The target is a transcription factor zinc-finger domain-containing protein from Stenotrophomonas, or possibly one domain of it.

Target sequence: MHPPNAFRIHAIQPLLARNGAIVRLDQLRSTCKSCGLRSSMTQDEGIKTSPLGTTLTCPACGATGLMDEVEIWHHWLEQCRRERMLALFDPAPDEPLEPDGPE

Starting antibody Fv, numbered sequentially along its heavy (H:) and light (L:) chains, with target residues left unprefixed below: VH: DVQLVESGGGLVQPGGSRKLSCSASGFTFSSYEMHWVRQAPEKGLEWVAYINYDGSYKYYADTVKGRFTISRDDPKNTLFLQMTSLRSEDTAMYYCVRTNVYPSPPWDYFWGQGTTLTVSS VL: DIVMTQATSSVPVTPGESVSISCRSSKSVLLSGDLYLLYWFLQRPGQSPQLLIYRASNRASGVPDRFSGSGSGTAFTLTISRLEAEDVGVYYCMQDLIPPFTFGAGTKLELK

This is the structural model for those sequences.
């Protein structure tokens, strides 16, 4: 049901309230799927917060995407899980668990 | 009303295959994470598999990894567990479980009624 | 894997008393801030499990206020004040922060 995102997300940094609710998206490291630009977007430099969600705009080509709080939470939670799983393999070369992709 | 109805259990021989289904209703299925959790007779709960809201992440218990596959068909509001190379220790009640992705209220782990799989010669 | 330990497997109880059930995790289940991805479930005889407490200390919808959760770090407690006969069953703690997700072995409350 979710449309494809215009950006391939590499790292995400939300600002959270103490209870875990998303206050806003502070930073997004991504690759624009339209033009290939790799960028680190911040508020008012590619990221815009509104009641309808978070709008992403590629600084090079202007391609747009939208993320709601659920999508931001999901990406951040999975990032946190991957980081903690990596920490469990400390003495050997890191080999993170690869999730099964969408089928 | 929220409902989760599991089906597809029954008797299977060791080494066999079975696909469990979970039919969801009363909520927007595509917005939720899903789990399979099992309980062997007279035993505790054992987490089996997880799939996130868009299917981009799946996790499995070590005891089933390589043999079981979780999947979802969001247009049909259905969660699946494909099981192969079944063993007697896979005998259990299998529960379909819904959870919220985001911590804003209300959050729950909502459980179905379960379907029983028996793996026996 | 994160091991969830419920040291007590069975507790004989009398209606009206207060009872505490312990759960320890082998590693922190803290996601961020005060968000412990730690849950308590009750399975009454013959029924599916039901959620009692989410994020260590929050009662799920419809759960009576005699149930409360507390704890931090790796040590968590479910407390039942003024226990009622319907509260018998098996109580499980569970974490869903670090895959594989894990349950404790359960603590059975049974009438004395």

All structures here are computer models, and their effects on binding are predicted, not measured.

Trial 1 pairs H:Y102T with H:S104L in CDR-H3, and the design ranks about level with the start. H:Tyr102 lies against Ala21, Ile22, Glu69, Val70 and Trp73, hydrogen bonding to Glu69 and the Ile22 backbone. The smaller threonine keeps only Val70 and Trp73, and L:Arg55 loses its bond to the Asn19 backbone. Meanwhile, leucine at H:104 settles against Ala21, which serine only grazes. A gain may be offsetting a loss, but the pair cannot establish that. Neither mutation is kept.

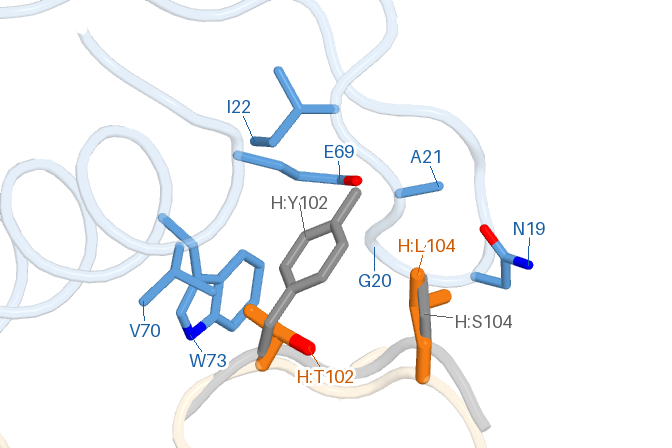
H:Y102T and H:S104L near Ala21, Ile22, Glu69, Val70 and Trp73, with old side chains in gray, new ones in orange and target residues in blue. Each close-up shows one of several predicted models, with close polar atoms joined by dashes; the text follows the consensus of the predictions, so the two can differ.

Trial 2, H:S30I in CDR-H1, leaves the ranking essentially unchanged. Neither serine nor isoleucine makes steady contact with the target, so the added hydrophobic surface seems to have nothing to cover. Serine stays.

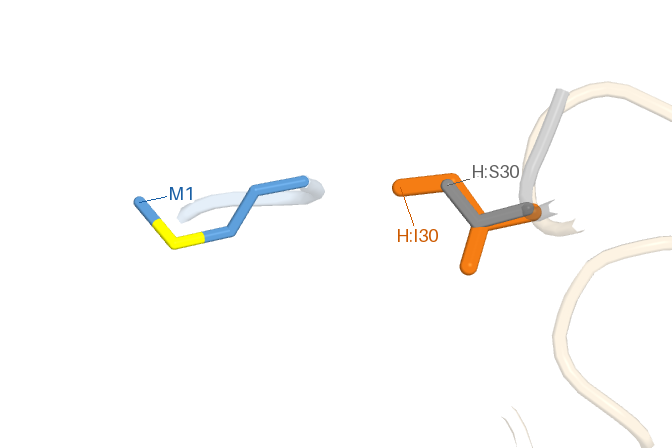
H:S30I shown with the target's Met1.

Trial 3 makes L:P99Y in CDR-L3, which ranks lower and is dropped. Proline rests against Arg81 and Met85 on a target helix. Tyrosine stays against Arg81 and adds hydrogen bonds to it and Glu78, but leaves Met85. New contacts also appear elsewhere, with Met1 and Leu88. Proline's compact nonpolar ring and its restraint on the loop may be worth more than these additions.

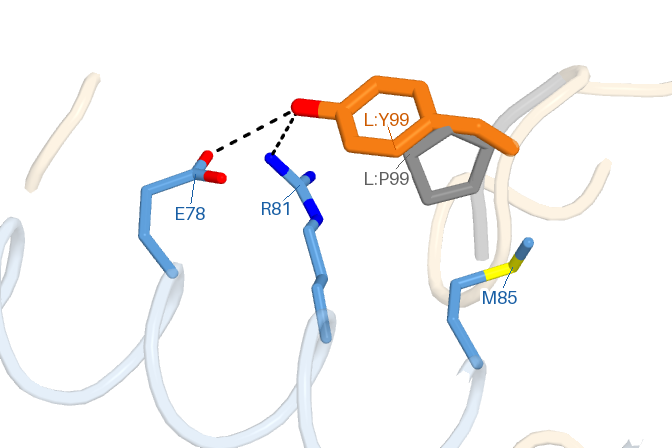
L:P99Y beside Glu78, Arg81 and Met85.

In trial 4, L:L35I in CDR-L1 ranks about the same. Leucine touches Gly20 in a target loop, whereas isoleucine, which branches closer to the backbone, only skims Arg18, Asn19, Gly20 and Trp73. The site appears to tolerate this modest change of shape, and leucine remains.

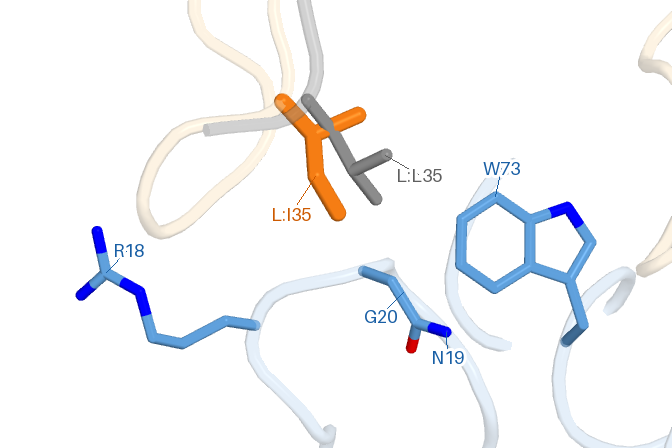
L:L35I with Arg18, Asn19, Gly20 and Trp73.

Trial 5 brings H:N52S to CDR-H2, and the design ranks higher. Both asparagine and serine make only glancing contact with His74, but nearby H:Ser56 now hydrogen bonds to that histidine. The benefit is plausibly indirect, with the smaller side chain letting the loop settle against the helix. This becomes the best design so far.

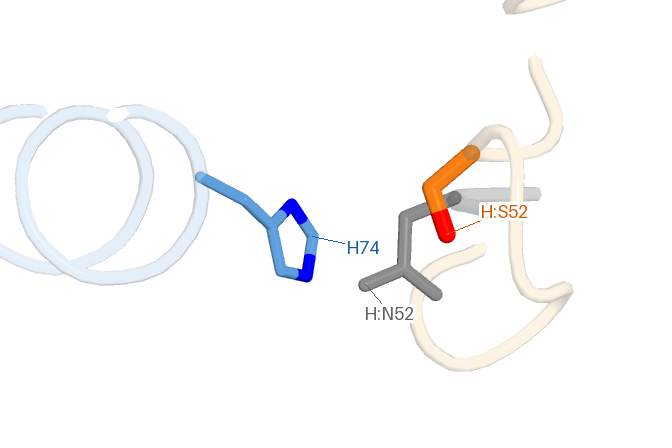
H:N52S next to His74.

Trial 6 combines H:Y53R in CDR-H2 with L:S32A in CDR-L1 and ranks lower. H:Tyr53 covers Val70 and His74, while arginine reaches only Val70. The H:Ser56 bond to His74 disappears, as do the contacts of H:Val101 with Val70 and H:Pro103 with Trp73. Alanine at L:32 touches Trp76 just as serine does. Losing the aromatic ring beside His74 looks the likelier cause, though the mutations are not tested apart. Both are discarded.

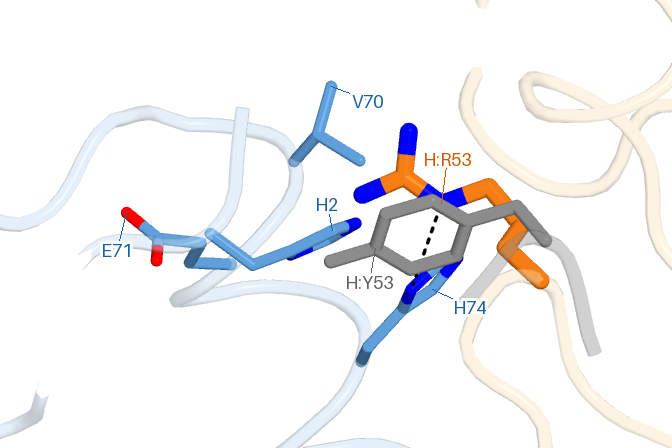
H:Y53R among His2, Val70, Glu71 and His74.

With H:S30Y in trial 7, the ranking holds roughly steady. This CDR-H1 position gains a hydrogen bond from its backbone to His2, near the target's N-terminus. An exposed bond to a possibly mobile chain end may be worth little, and the mutation is not retained.

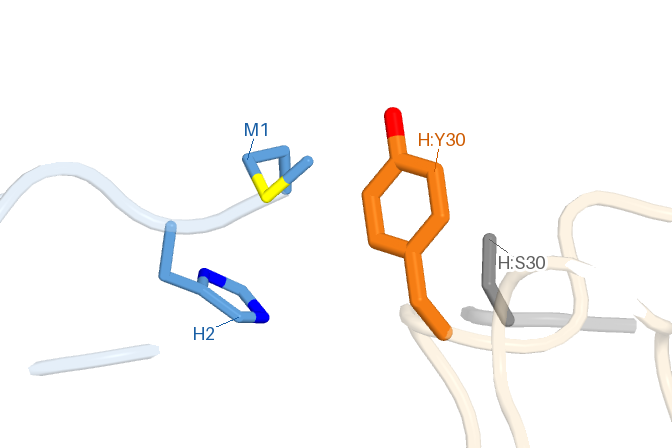
H:S30Y near Met1 and His2.

Trial 8 tries H:P103T in CDR-H3 alongside L:D96W in CDR-L3, and the pair ranks far lower. Proline contacts Gly20 and Trp73, but threonine keeps only Gly20. Next door, H:Tyr102 loses Ala21 and its bond to the Ile22 backbone, and H:Val101 trades contact with Val70 for Trp73. Tryptophan at L:96 preserves the backbone bond to Arg81 and adds contact with Leu77. Removing proline may loosen CDR-H3, or the bulky tryptophan may crowd it. Neither mutation goes forward.

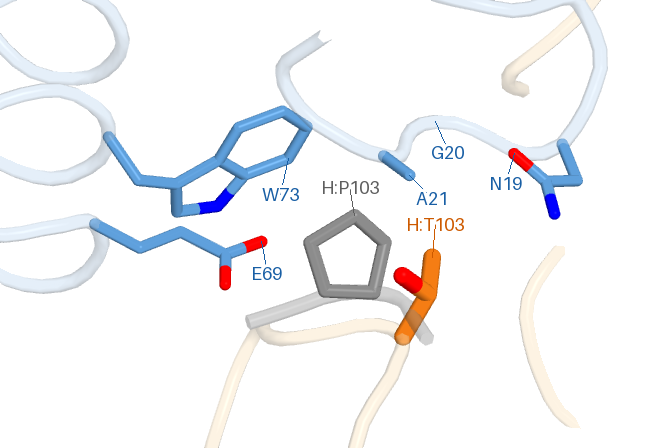
H:P103T with Asn19, Gly20, Ala21, Glu69 and Trp73.

In trial 9, H:Y102T together with L:P99G ranks far below the best design so far. Threonine retains Glu69 and Trp73 but neither of the tyrosine's hydrogen bonds. Glycine gives up Arg81 and hardly reaches Met85. The binder shifts on the target, L:Leu31 loses its backbone bond to Arg84, and H:Glu33 ends up near the similarly charged Glu78. Trial 1 tolerated H:Y102T with a different partner, so suspicion falls on the flexible glycine, or on weakening two contact sites at once. Both are rejected.

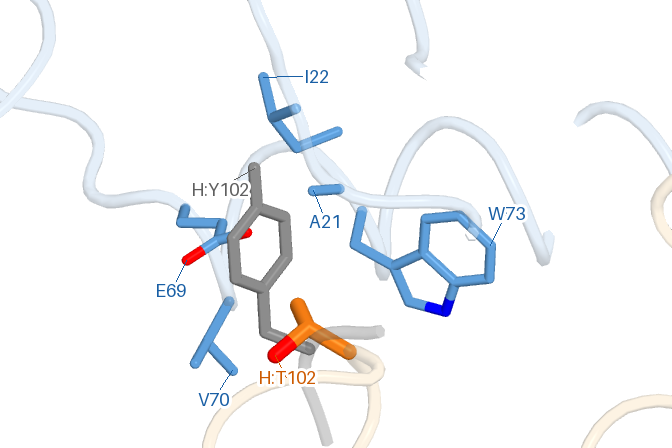
H:Y102T facing Ala21, Ile22, Glu69, Val70 and Trp73.

Trial 10, L:S32N, makes no real difference to the ranking. Asparagine keeps serine's contact with Trp76 and extends to Leu16, while H:Pro103 slips off Gly20. There seems to be room here for a larger polar group but little reward, so serine stays.

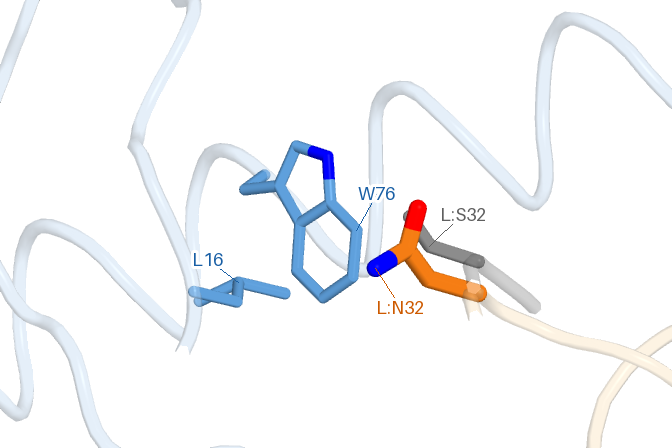
L:S32N beside Leu16 and Trp76.

Trial 11 joins H:Y57I in CDR-H2 to H:S104L, and this design ranks higher. H:Tyr57 spans His74 and Glu78, whereas isoleucine touches only Glu78. The hydrogen bonds from H:Ser56 to His74 and H:Tyr102 to Glu69 also go. At H:104, leucine meets Ala21 where serine has no steady contact. Burying that small nonpolar patch is a plausible gain and would fit a trade-off in trial 1, but leucine is not tested alone. Both mutations enter the best design so far.

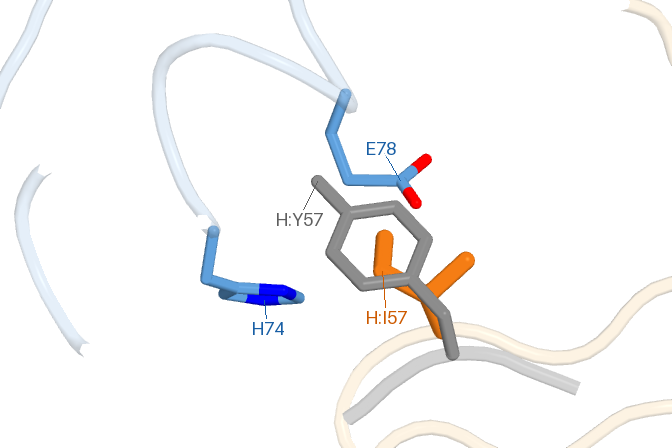
H:Y57I with His74 and Glu78.

Trial 12 reverses one of them with H:I57Y and adds L:L30Y in CDR-L1, a combination that ranks higher. The restored tyrosine covers both His74 and Glu78, and the H:Ser56 bond returns, although H:Tyr53 leaves Val70. L:Tyr30 makes the same backbone bond to Arg84 as leucine. Further along the loop, L:Gly33 and L:Asp34 gain backbone hydrogen bonds to Arg18, suggesting that the new ring helps arrange CDR-L1. Either mutation could be responsible for the rise. Both are carried forward, along with H:Ser52 and H:Leu104.

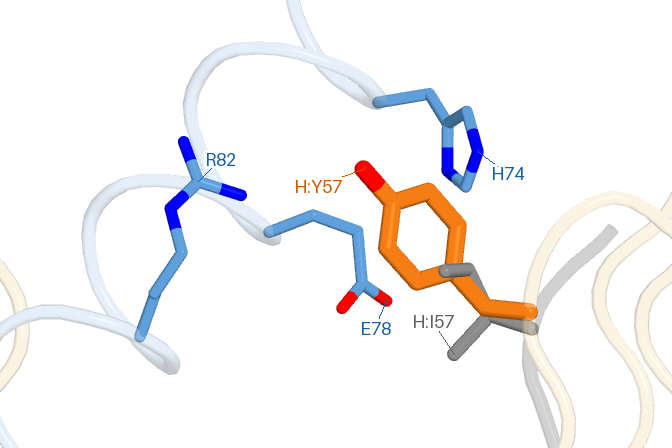
H:I57Y alongside His74, Glu78 and Arg82.

For trial 13, H:V101F in CDR-H3 and L:L97D in CDR-L3 together rank much lower. Phenylalanine still touches Val70 but loses valine's backbone bond to Trp73. Aspartate keeps the backbone bond to Arg81 and replaces leucine's packing against Arg84 with a salt bridge. In CDR-L1, the backbone bonds from L:Leu31 to Arg84 and L:Gly33 to Arg18 break. The ring may be too large, or the charge may draw Arg84 out of place. The salt bridge does not rescue the pair, and both are set aside.

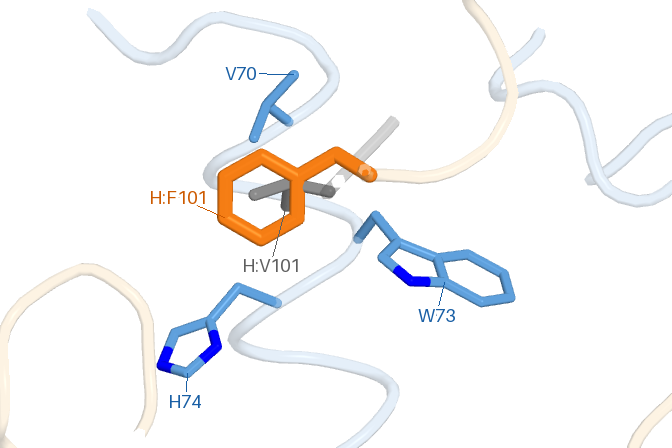
H:V101F against Val70, Trp73 and His74.

Trial 14 makes two CDR-L1 mutations, L:Y30H and L:L35R, and ranks far lower. Histidine preserves the backbone bond to Arg84. L:Leu35, by now resting on Asn19 and Trp73, gives way to an arginine that keeps Trp73 and bonds to the Gly20 backbone. The binder repositions, and CDR-H3 loses its hydrogen bonds to Trp73 and Ile22. A long, charged side chain may fit poorly where both chains meet Trp73, though histidine could contribute too. Neither is kept.

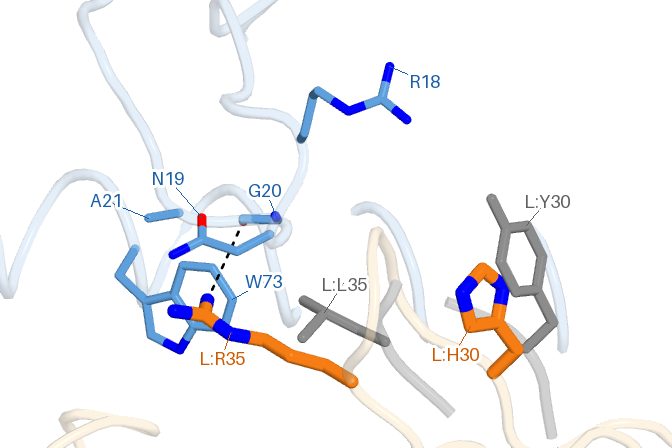
L:L35R and L:Y30H, shown with Arg18, Asn19, Gly20, Ala21 and Trp73.

In trial 15, H:S56M in CDR-H2 plus L:D34S in CDR-L1 ranks about even. Methionine gives up the bond to His74 and finds no steady partner. Serine at L:34 loses aspartate's salt bridge and packing with Arg18, but keeps the bond between their backbones and adds another to the Arg18 backbone. L:Gly33 loses its bond there. The lost interactions appear dispensable or replaceable, which also cautions against crediting trial 5 to the H:Ser56 bond alone. The best design so far stands.

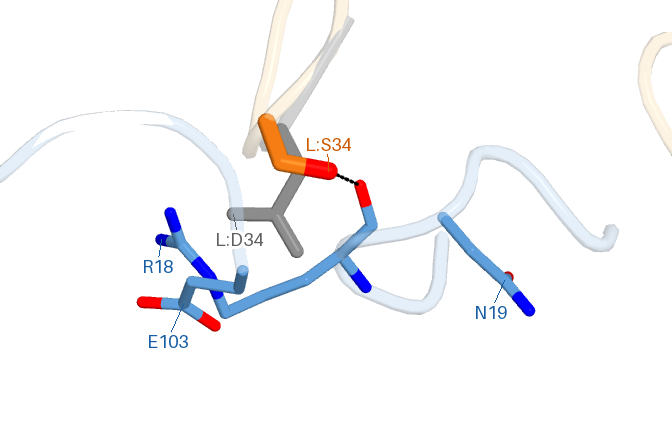
L:D34S near Arg18, Asn19 and Glu103, with the old binder laid onto the new pose.

Trial 16, L:S32Q, ranks no differently to speak of. Like asparagine earlier, glutamine adds Leu16 to the existing Trp76 contact. Reaching that leucine with a polar side chain again seems to bring little, and serine is retained.

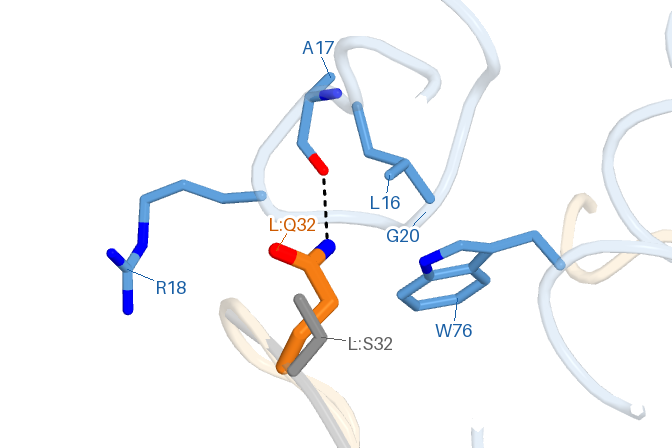
L:S32Q among Leu16, Ala17, Arg18, Gly20 and Trp76.

The overall best is the design from trial 12, carrying H:N52S, H:S104L and L:L30Y. It ranks far higher than the start, and its interface is predicted with confidence.

Final sequence: VH: DVQLVESGGGLVQPGGSRKLSCSASGFTFSSYEMHWVRQAPEKGLEWVAYISYDGSYKYYADTVKGRFTISRDDPKNTLFLQMTSLRSEDTAMYYCVRTNVYPLPPWDYFWGQGTTLTVSS VL: DIVMTQATSSVPVTPGESVSISCRSSKSVYLSGDLYLLYWFLQRPGQSPQLLIYRASNRASGVPDRFSGSGSGTAFTLTISRLEAEDVGVYYCMQDLIPPFTFGAGTKLELK

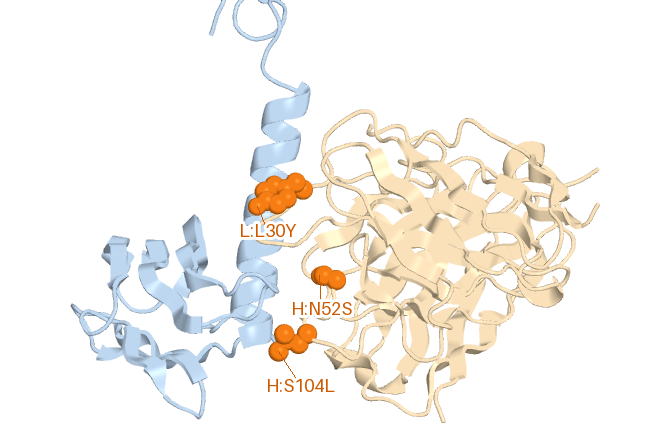
The whole final complex, with the target in pale blue, the binder in pale orange and side chains that differ from the start as orange spheres.

The predictions favor a binder that covers the helical face from Glu69 to Leu88 while holding the loop from Arg18 to Ile22. Around Trp73, they favor the compact nonpolar residues H:Val101, H:Pro103, L:Leu31 and L:Leu35, with H:Tyr102 bridging helix and loop. L:Leu31 also covers Trp76, Leu77 and Cys80, though no trial varies it. Leucine at H:104 appears to suit Asn19 and Ala21. Along His74 and Glu78, the best design places tyrosines at H:53, H:57 and H:59, supported by a small serine at H:52, the only gain traced to a single mutation.

Arg81 and Arg84 are held largely by backbone hydrogen bonds from L:30, L:31, L:96 and L:97, with nonpolar packing from CDR-L3. Here the models favor keeping L:Pro99, and the best design has tyrosine at L:30. H:30 and L:32 accept larger side chains with little change, and H:56 and L:34 tolerate a joint substitution.

The predictions argue against replacing the interface prolines. On the less certain evidence of paired mutations, they also disfavor large rings at H:101 or L:96 and new charges at H:53, L:35 or L:97. An extra hydrogen bond or salt bridge is not expected to strengthen binding if it costs the close fit and backbone contacts already in place.